# Reading the interface of a minibinder and a Streptomyces HEAT repeat protein

The starting design is a 63-residue helical minibinder that lies against a HEAT repeat domain-containing protein from Streptomyces, possibly just one domain of it. All structures and binding effects here are computed estimates that experiments would have to confirm.

Target: MTKNRRQSGKSDLVGLPHYQALLDGTDWASLATVCGTGESLPAALTRLLAPDPAVREDAARNALKEVTHQNTIYEATVPVALYIAAILNQPDITAGDFGLDSAAPSRRPTLVSLLVWLSDTAYDADDECVALGERHYGERFLHEYEEMRAFRDLRPAIFSAVQPLLGHDQGRG

Starting binder: MSEITRPAWSVFIALFSDDFSDEELDIIRAFASGDPDAEDKFEDFYEENEEKIEEIFERVDSR

Modelled complex:
Amino acid sequence: MTKNRRQSGKSDLVGLPHYQALLDGTDWASLATVCGTGESLPAALTRLLAPDPAVREDAARNALKEVTHQNTIYEATVPVALYIAAILNQPDITAGDFGLDSAAPSRRPTLVSLLVWLSDTAYDADDECVALGERHYGERFLHEYEEMRAFRDLRPAIFSAVQPLLGHDQGRG
Amino acid sequence: MSEITRPAWSVFIALFSDDFSDEELDIIRAFASGDPDAEDKFEDFYEENEEKIEEIFERVDSR
């Protein structure tokens, strides 16, 4: 069944919840990460919004390393990706991260690291990876890999968050 | 703006890599990686493929 783009019954899949609601509504301690569970993630994800670029960069490194290992999608990967997409929709956050009018600007925008992580993670869950998994583990590979299915279901929301950023570098004008 | 736009295109191709040929993906990857020499080729790619890109946007919006 195809839904039109204004269907309210799918707003959470197409529209992004506010990032604070995602933090408050997720049981991070129940979610598997690379080496444990995600109880440290809320603090790191909150610090992604800190005014100091060094704090943001450290927070990104600490948060993303918990969900980045050997092309694997973890349970915590899903709400981390959703949180990142939700903050990408915030103009105050994206504008502040670029500091473009400063005489000595910070040239390490955390949002670049987040976009690179989203890209790498999307490759880890793409159709090629599913086909490879099916060849090695059987036709039910994706069916049994709940967190990969959940991430793949987020791809429209991730694209919606990224879409406004695609046109800023067009120099044709 | 160019610092975030290029990695945004990395996300785009990761989400829609099956919609493009290997040659087209190489063009987008060069641009996305920050290669300053890739901009003209990427602009040509965008113009040649604008309808295809818009169809992808419409496909996402209809979900």

The binder's first helix runs along a largely hydrophobic target surface, from L111 and L115 past S119 to Y123, flanked by F159, V162 and L166. Its third helix meets the target around F159 and Q163. Each candidate is compared with the baseline, the best design so far.

## I4T

Q: Binder I4, in the first helix, rests against target F98, L111 and L165. What is the predicted impact of I4T on binding strength?

A: It is essentially unaffected, so the baseline stays. Threonine touches L111 and L115 instead, suggesting that this position tolerates a smaller, more polar side chain.

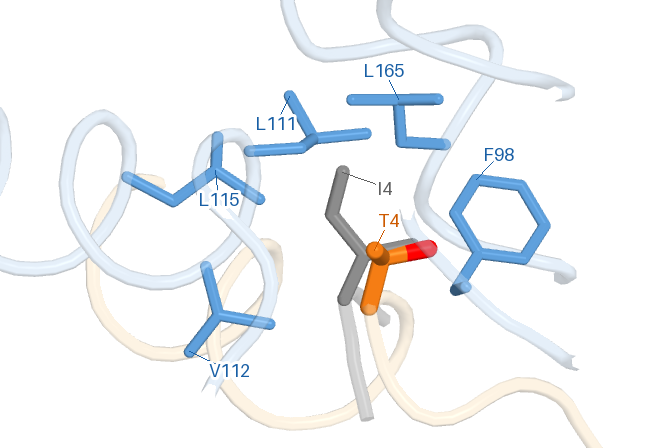
I4T near target F98, L111, L115 and L165, with the old side chain gray, the new one orange and target residues blue. In every panel, a dashed line is a polar contact in that particular model; the text counts only contacts that most of the models share.

## E3Q and S62Q

Q: Binder E3 grazes target P109 and V112, while S62 has no lasting contact. True or false: E3Q with S62Q is predicted to favor binding.

A: False; predicted binding hardly changes, and neither is kept. Q3 settles against P109, Q62 stays free, and binder T5 loses target L166. Both positions appear peripheral.

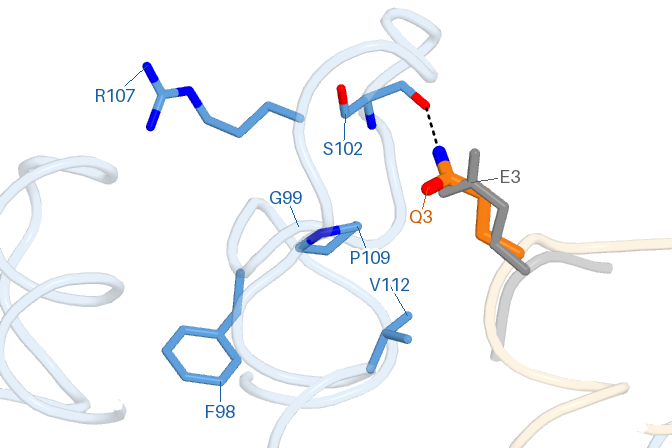
E3Q near target P109 and V112.

## D61R

Q: Binder D61, in the third helix, makes no consistent target contact. Does D61R make the modelled binder less sticky?

A: No, it is predicted to be stickier and becomes the baseline. The longer arginine hydrogen-bonds to target Q163, and binder S10 gains a hydrogen bond to target S119. These probably outweigh lost contacts between binder F57 and Q163, and binder V60 and target P156.

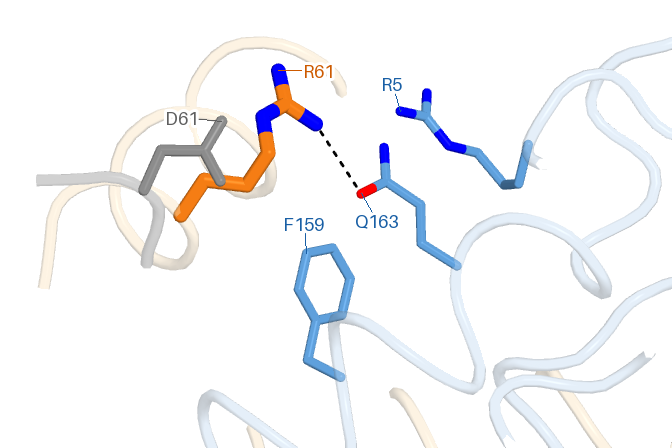
D61R near target F159 and Q163.

## R61H

Q: Binder R61 hydrogen-bonds to target Q163. How does R61H affect computed binding strength?

A: It decreases, so arginine stays. Histidine also hydrogen-bonds to Q163, and the contacts do not readily explain the drop. Arginine's reach or charge may matter.

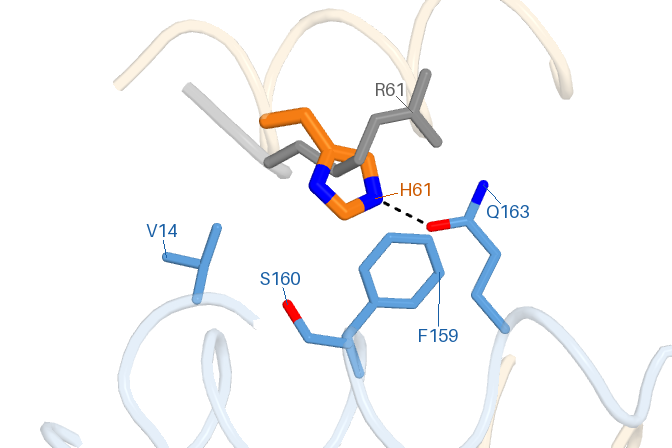
R61H near target F159, S160 and Q163.

## F57Y

Q: Binder F57, in the third helix, lies against target F159 and L166. True or false: F57Y should favor binding in the model.

A: False; it is predicted to disfavor binding and is dropped. Tyrosine keeps both partners and adds Q163, so lost contact there is not the explanation. Its hydroxyl may be costly to bury.

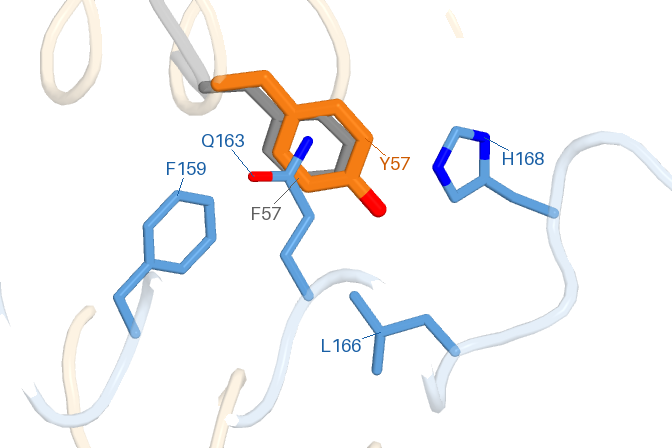
F57Y near target F159, Q163 and L166.

## F12M

Q: Binder F12, in the first helix, touches target F159. Is the F12M candidate expected to be less sticky?

A: No, about equally sticky in the model, and the baseline stands. Methionine reaches F159 and L166, while binder E43 gains a hydrogen bond to target H168. A flexible hydrophobic chain can apparently replace the ring.

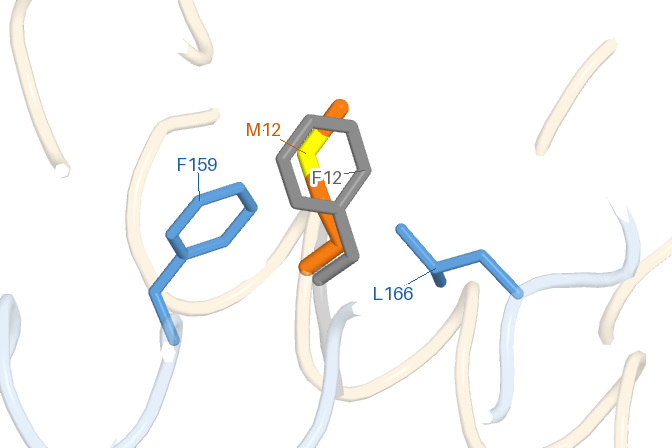
F12M near target F159 and L166.

## A14M

Q: Binder A14, in the first helix, sits against target S119 and Y123. Identify the predicted impact of A14M.

A: Computed binding strength falls sharply, and alanine stays. Methionine adds target A122, though binder T5 loses target L166. A long nonpolar chain may fit poorly beside the serine.

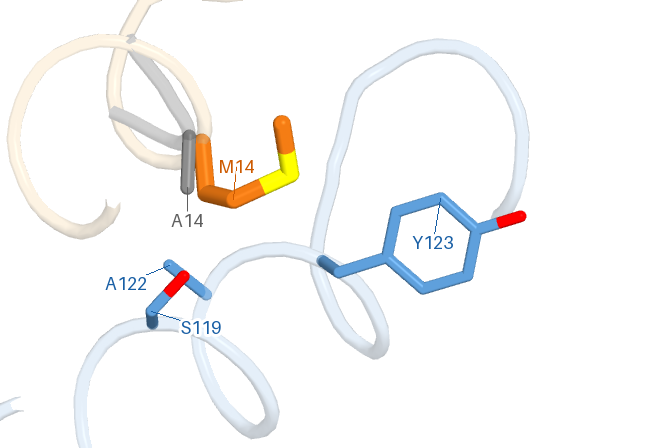
A14M near target S119, A122 and Y123.

## F57V

Q: Binder F57 spans target F159 and L166. True or false: F57V would favor predicted binding.

A: False; it is predicted to disfavor binding strongly and is discarded. Valine retains only F159, and binder L15 loses target I158. Valine is probably too short to cover this patch, and its branching suits helices poorly.

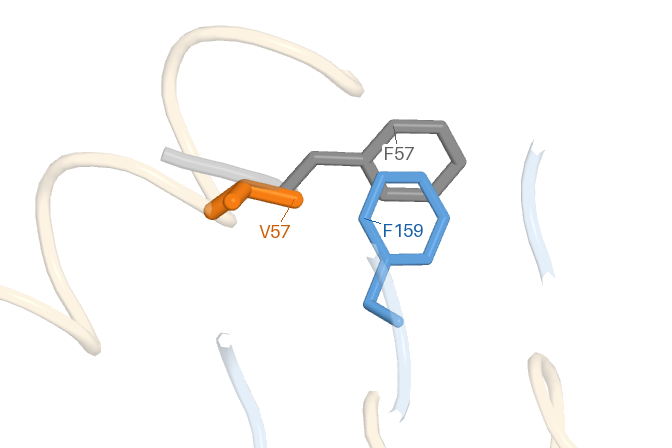
F57V near target F159, with the old binder laid onto the new pose.

## S10D

Q: Binder S10 hydrogen-bonds to target S119 through its backbone and side chain. Does S10D make the modelled binder less sticky?

A: Yes, much less sticky by prediction, so serine stays. Aspartate touches S119 without the hydrogen bonds, likely leaving a poorly compensated charge at the interface.

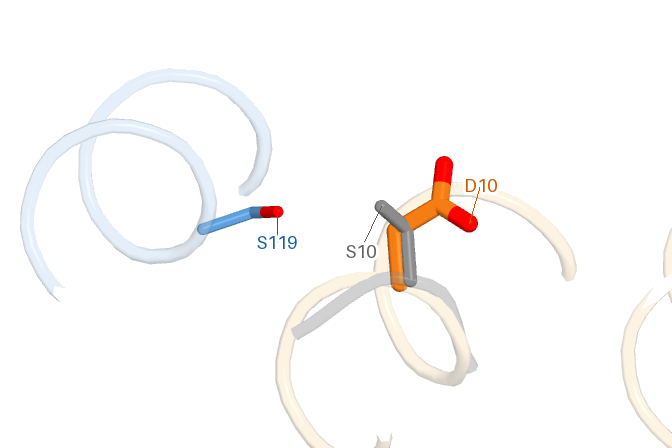
S10D beside target S119.

## L15V

Q: Binder L15, in the first helix, nestles among target A122, R155, I158 and F159. What does L15V do to predicted binding strength?

A: It drops steeply, and leucine is retained. Valine only brushes A122, the binder shifts, and binder R61 loses its hydrogen bond to target Q163. Leucine's reach seems to hold the helix in position.

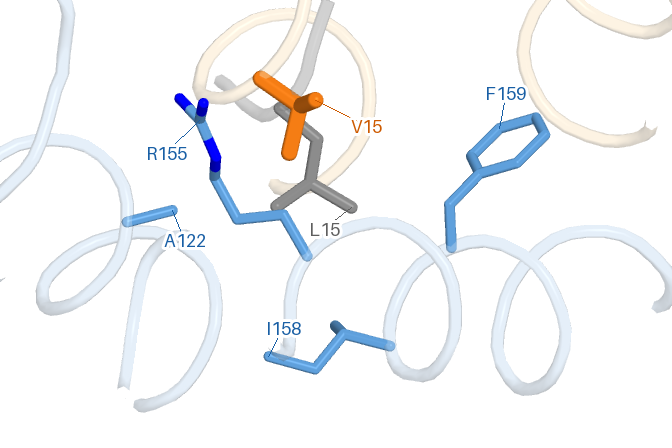
L15V near target A122, R155, I158 and F159.

## F12Y and E47I

Q: Binder F12 contacts target F159, while third-helix E47 has no regular partner on the target. True or false: F12Y with E47I is expected to favor binding.

A: False; the pair is predicted to weaken binding and is dropped. Y12 touches F159 and L166, and I47 stays off the target. The contacts leave the loss unexplained, and either substitution could be responsible.

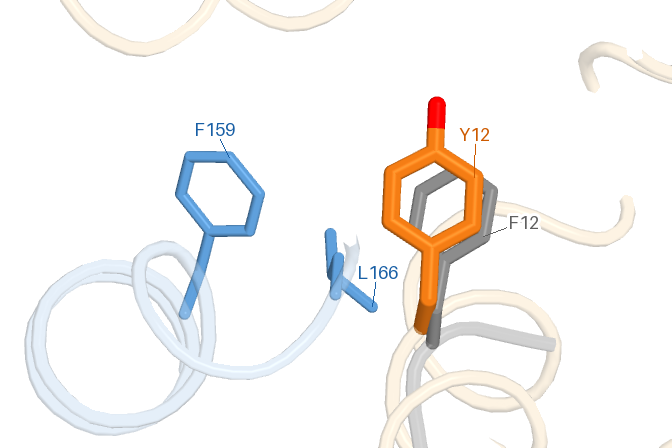
F12Y near target F159 and L166.

## V11N

Q: Binder V11, in the first helix, is surrounded by target L115, L118, S119 and V162. Is the V11N candidate predicted to be less sticky?

A: Yes, far less in the model, so valine stays. No reliable binding arrangement emerges. An amide would probably shed water here without finding enough hydrogen-bond partners.

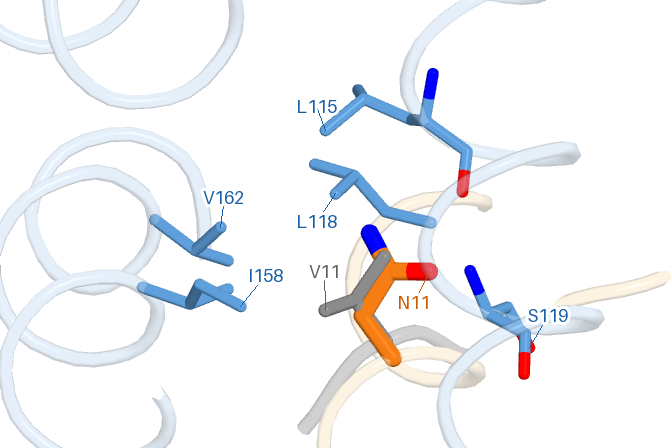
V11N laid onto the earlier design's pose, near target L115, L118, S119 and V162.

## E50D

Q: Binder E50, in the third helix, has no persistent target contact. Identify the computed effect of E50D.

A: Predicted binding strength is about the same, and the baseline stands. Aspartate keeps the charge and also stays clear of the target, so the shortening probably matters little.

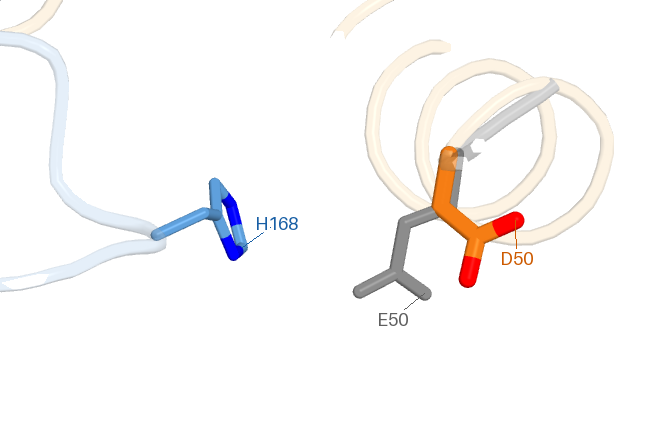
E50D with target H168.

## V11S

Q: Binder V11 fills the space between target L115, L118, S119 and V162. True or false: V11S would favor modelled binding.

A: False; predicted binding is far weaker, and the candidate is discarded. Again the binder cannot be placed with confidence. Serine and asparagine differ in size but are both polar, suggesting that this pocket needs hydrophobic filling.

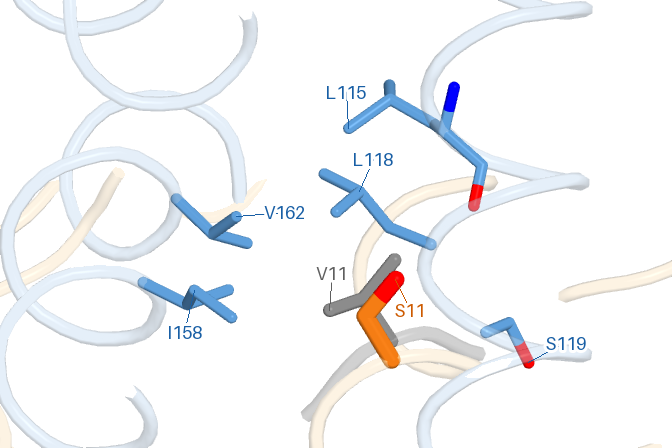
V11S laid onto the earlier design's pose, near target L115, L118, S119 and V162.

## E43N and F57Y

Q: Binder E43, in the third helix, lacks a stable target contact, while F57 touches target F159 and L166. Do E43N and F57Y make the modelled binder less sticky?

A: Yes, it is predicted to be less sticky, and neither is kept. N43 skims target Q170, Y57 retains only F159, and binder R61 loses its bond to target Q163. F57Y alone also lowers predicted binding, making it the likelier cause.

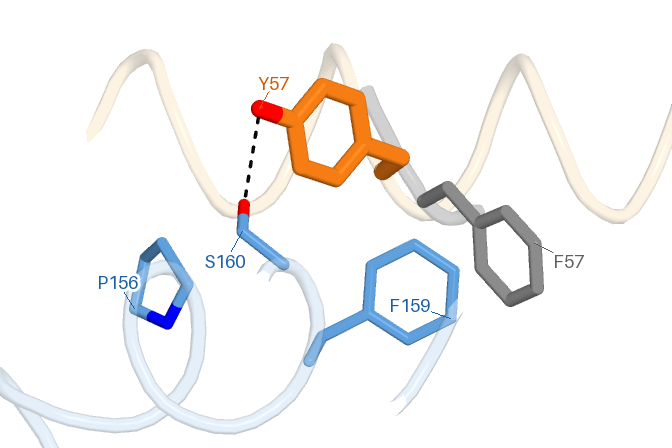
F57Y near target P156, F159 and S160, with the old binder laid onto the new pose.

## A14N

Q: Binder A14 offers only a methyl group to target S119 and Y123. How does A14N affect predicted binding strength?

A: It increases, and this candidate becomes the baseline. Asparagine hydrogen-bonds to the backbone and side chain of S119 while touching A122 and Y123. Binder L15 gains a backbone hydrogen bond to target R155, although binder S10 loses its backbone bond to S119. Unlike methionine, a compact amide seems to match this partly polar spot.

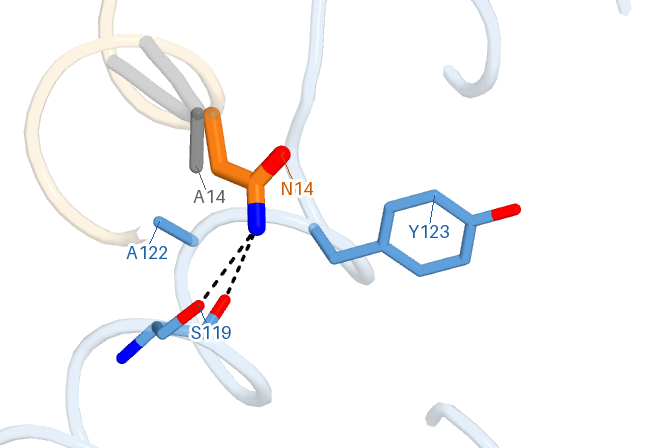
A14N near target S119, A122 and Y123.

## M1S and R63Q

Q: At the binder's ends, M1 touches target Q170 and R63 sits near the similarly positive target R155. True or false: M1S with R63Q is predicted to favor binding.

A: True, and both enter the baseline. S1 makes no lasting contact, and Q63 lightly touches target P156. Relief of charge repulsion is plausible, but neither substitution is tested alone.

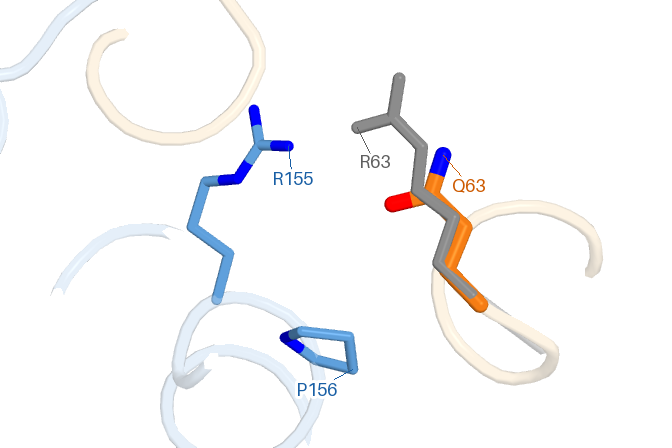
R63Q near target R155 and P156.

## F57L and R61Y

Q: Binder F57 now contacts target F159, Q163 and L166, and R61 hydrogen-bonds to Q163. Are F57L and R61Y expected to make the binder less sticky?

A: Yes, much less sticky by prediction, so both are dropped. The model finds no trustworthy placement. Losing the ring, the arginine or both could be the cause.

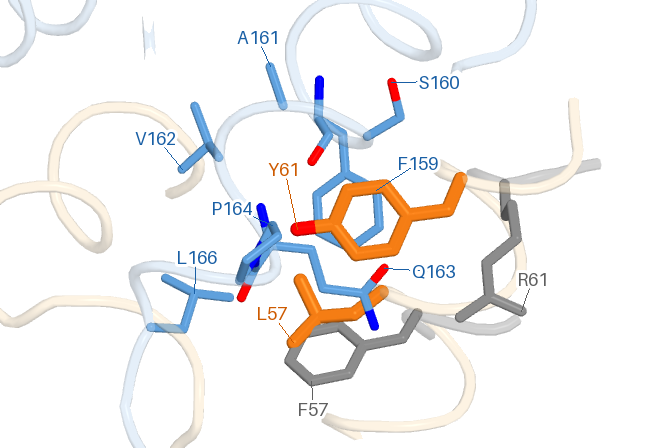
F57L and R61Y laid onto the earlier design's pose, near target F159, Q163 and L166.

## The best design

The best design carries M1S, A14N, D61R and R63Q. It is predicted to bind far better than the start, with a confidently modelled interface.

Final binder: SSEITRPAWSVFINLFSDDFSDEELDIIRAFASGDPDAEDKFEDFYEENEEKIEEIFERVRSQ

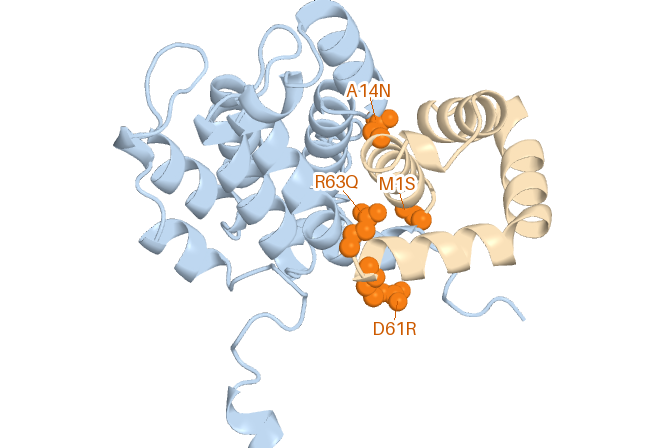
The whole final complex, with the target pale blue, the binder pale orange and side chains that differ from the start as orange spheres.

## What this target wants

The predictions favor a hydrophobic core on the binder: valine at 11 between target L115, L118 and V162, leucine at 15 reaching target I158, and phenylalanine at 57 across target F159 and L166. Around it they favor well-placed hydrogen bonds, from binder S10 and N14 to target S119 and from binder R61 to target Q163. Keeping positive charge away from target R155 may also help.

Binder positions 3, 4, 12, 50 and 62 tolerate some change. The predictions argue against polar residues at 11, valine at 15 or 57, tyrosine at 57, aspartate at 10, methionine at 14 and histidine at 61.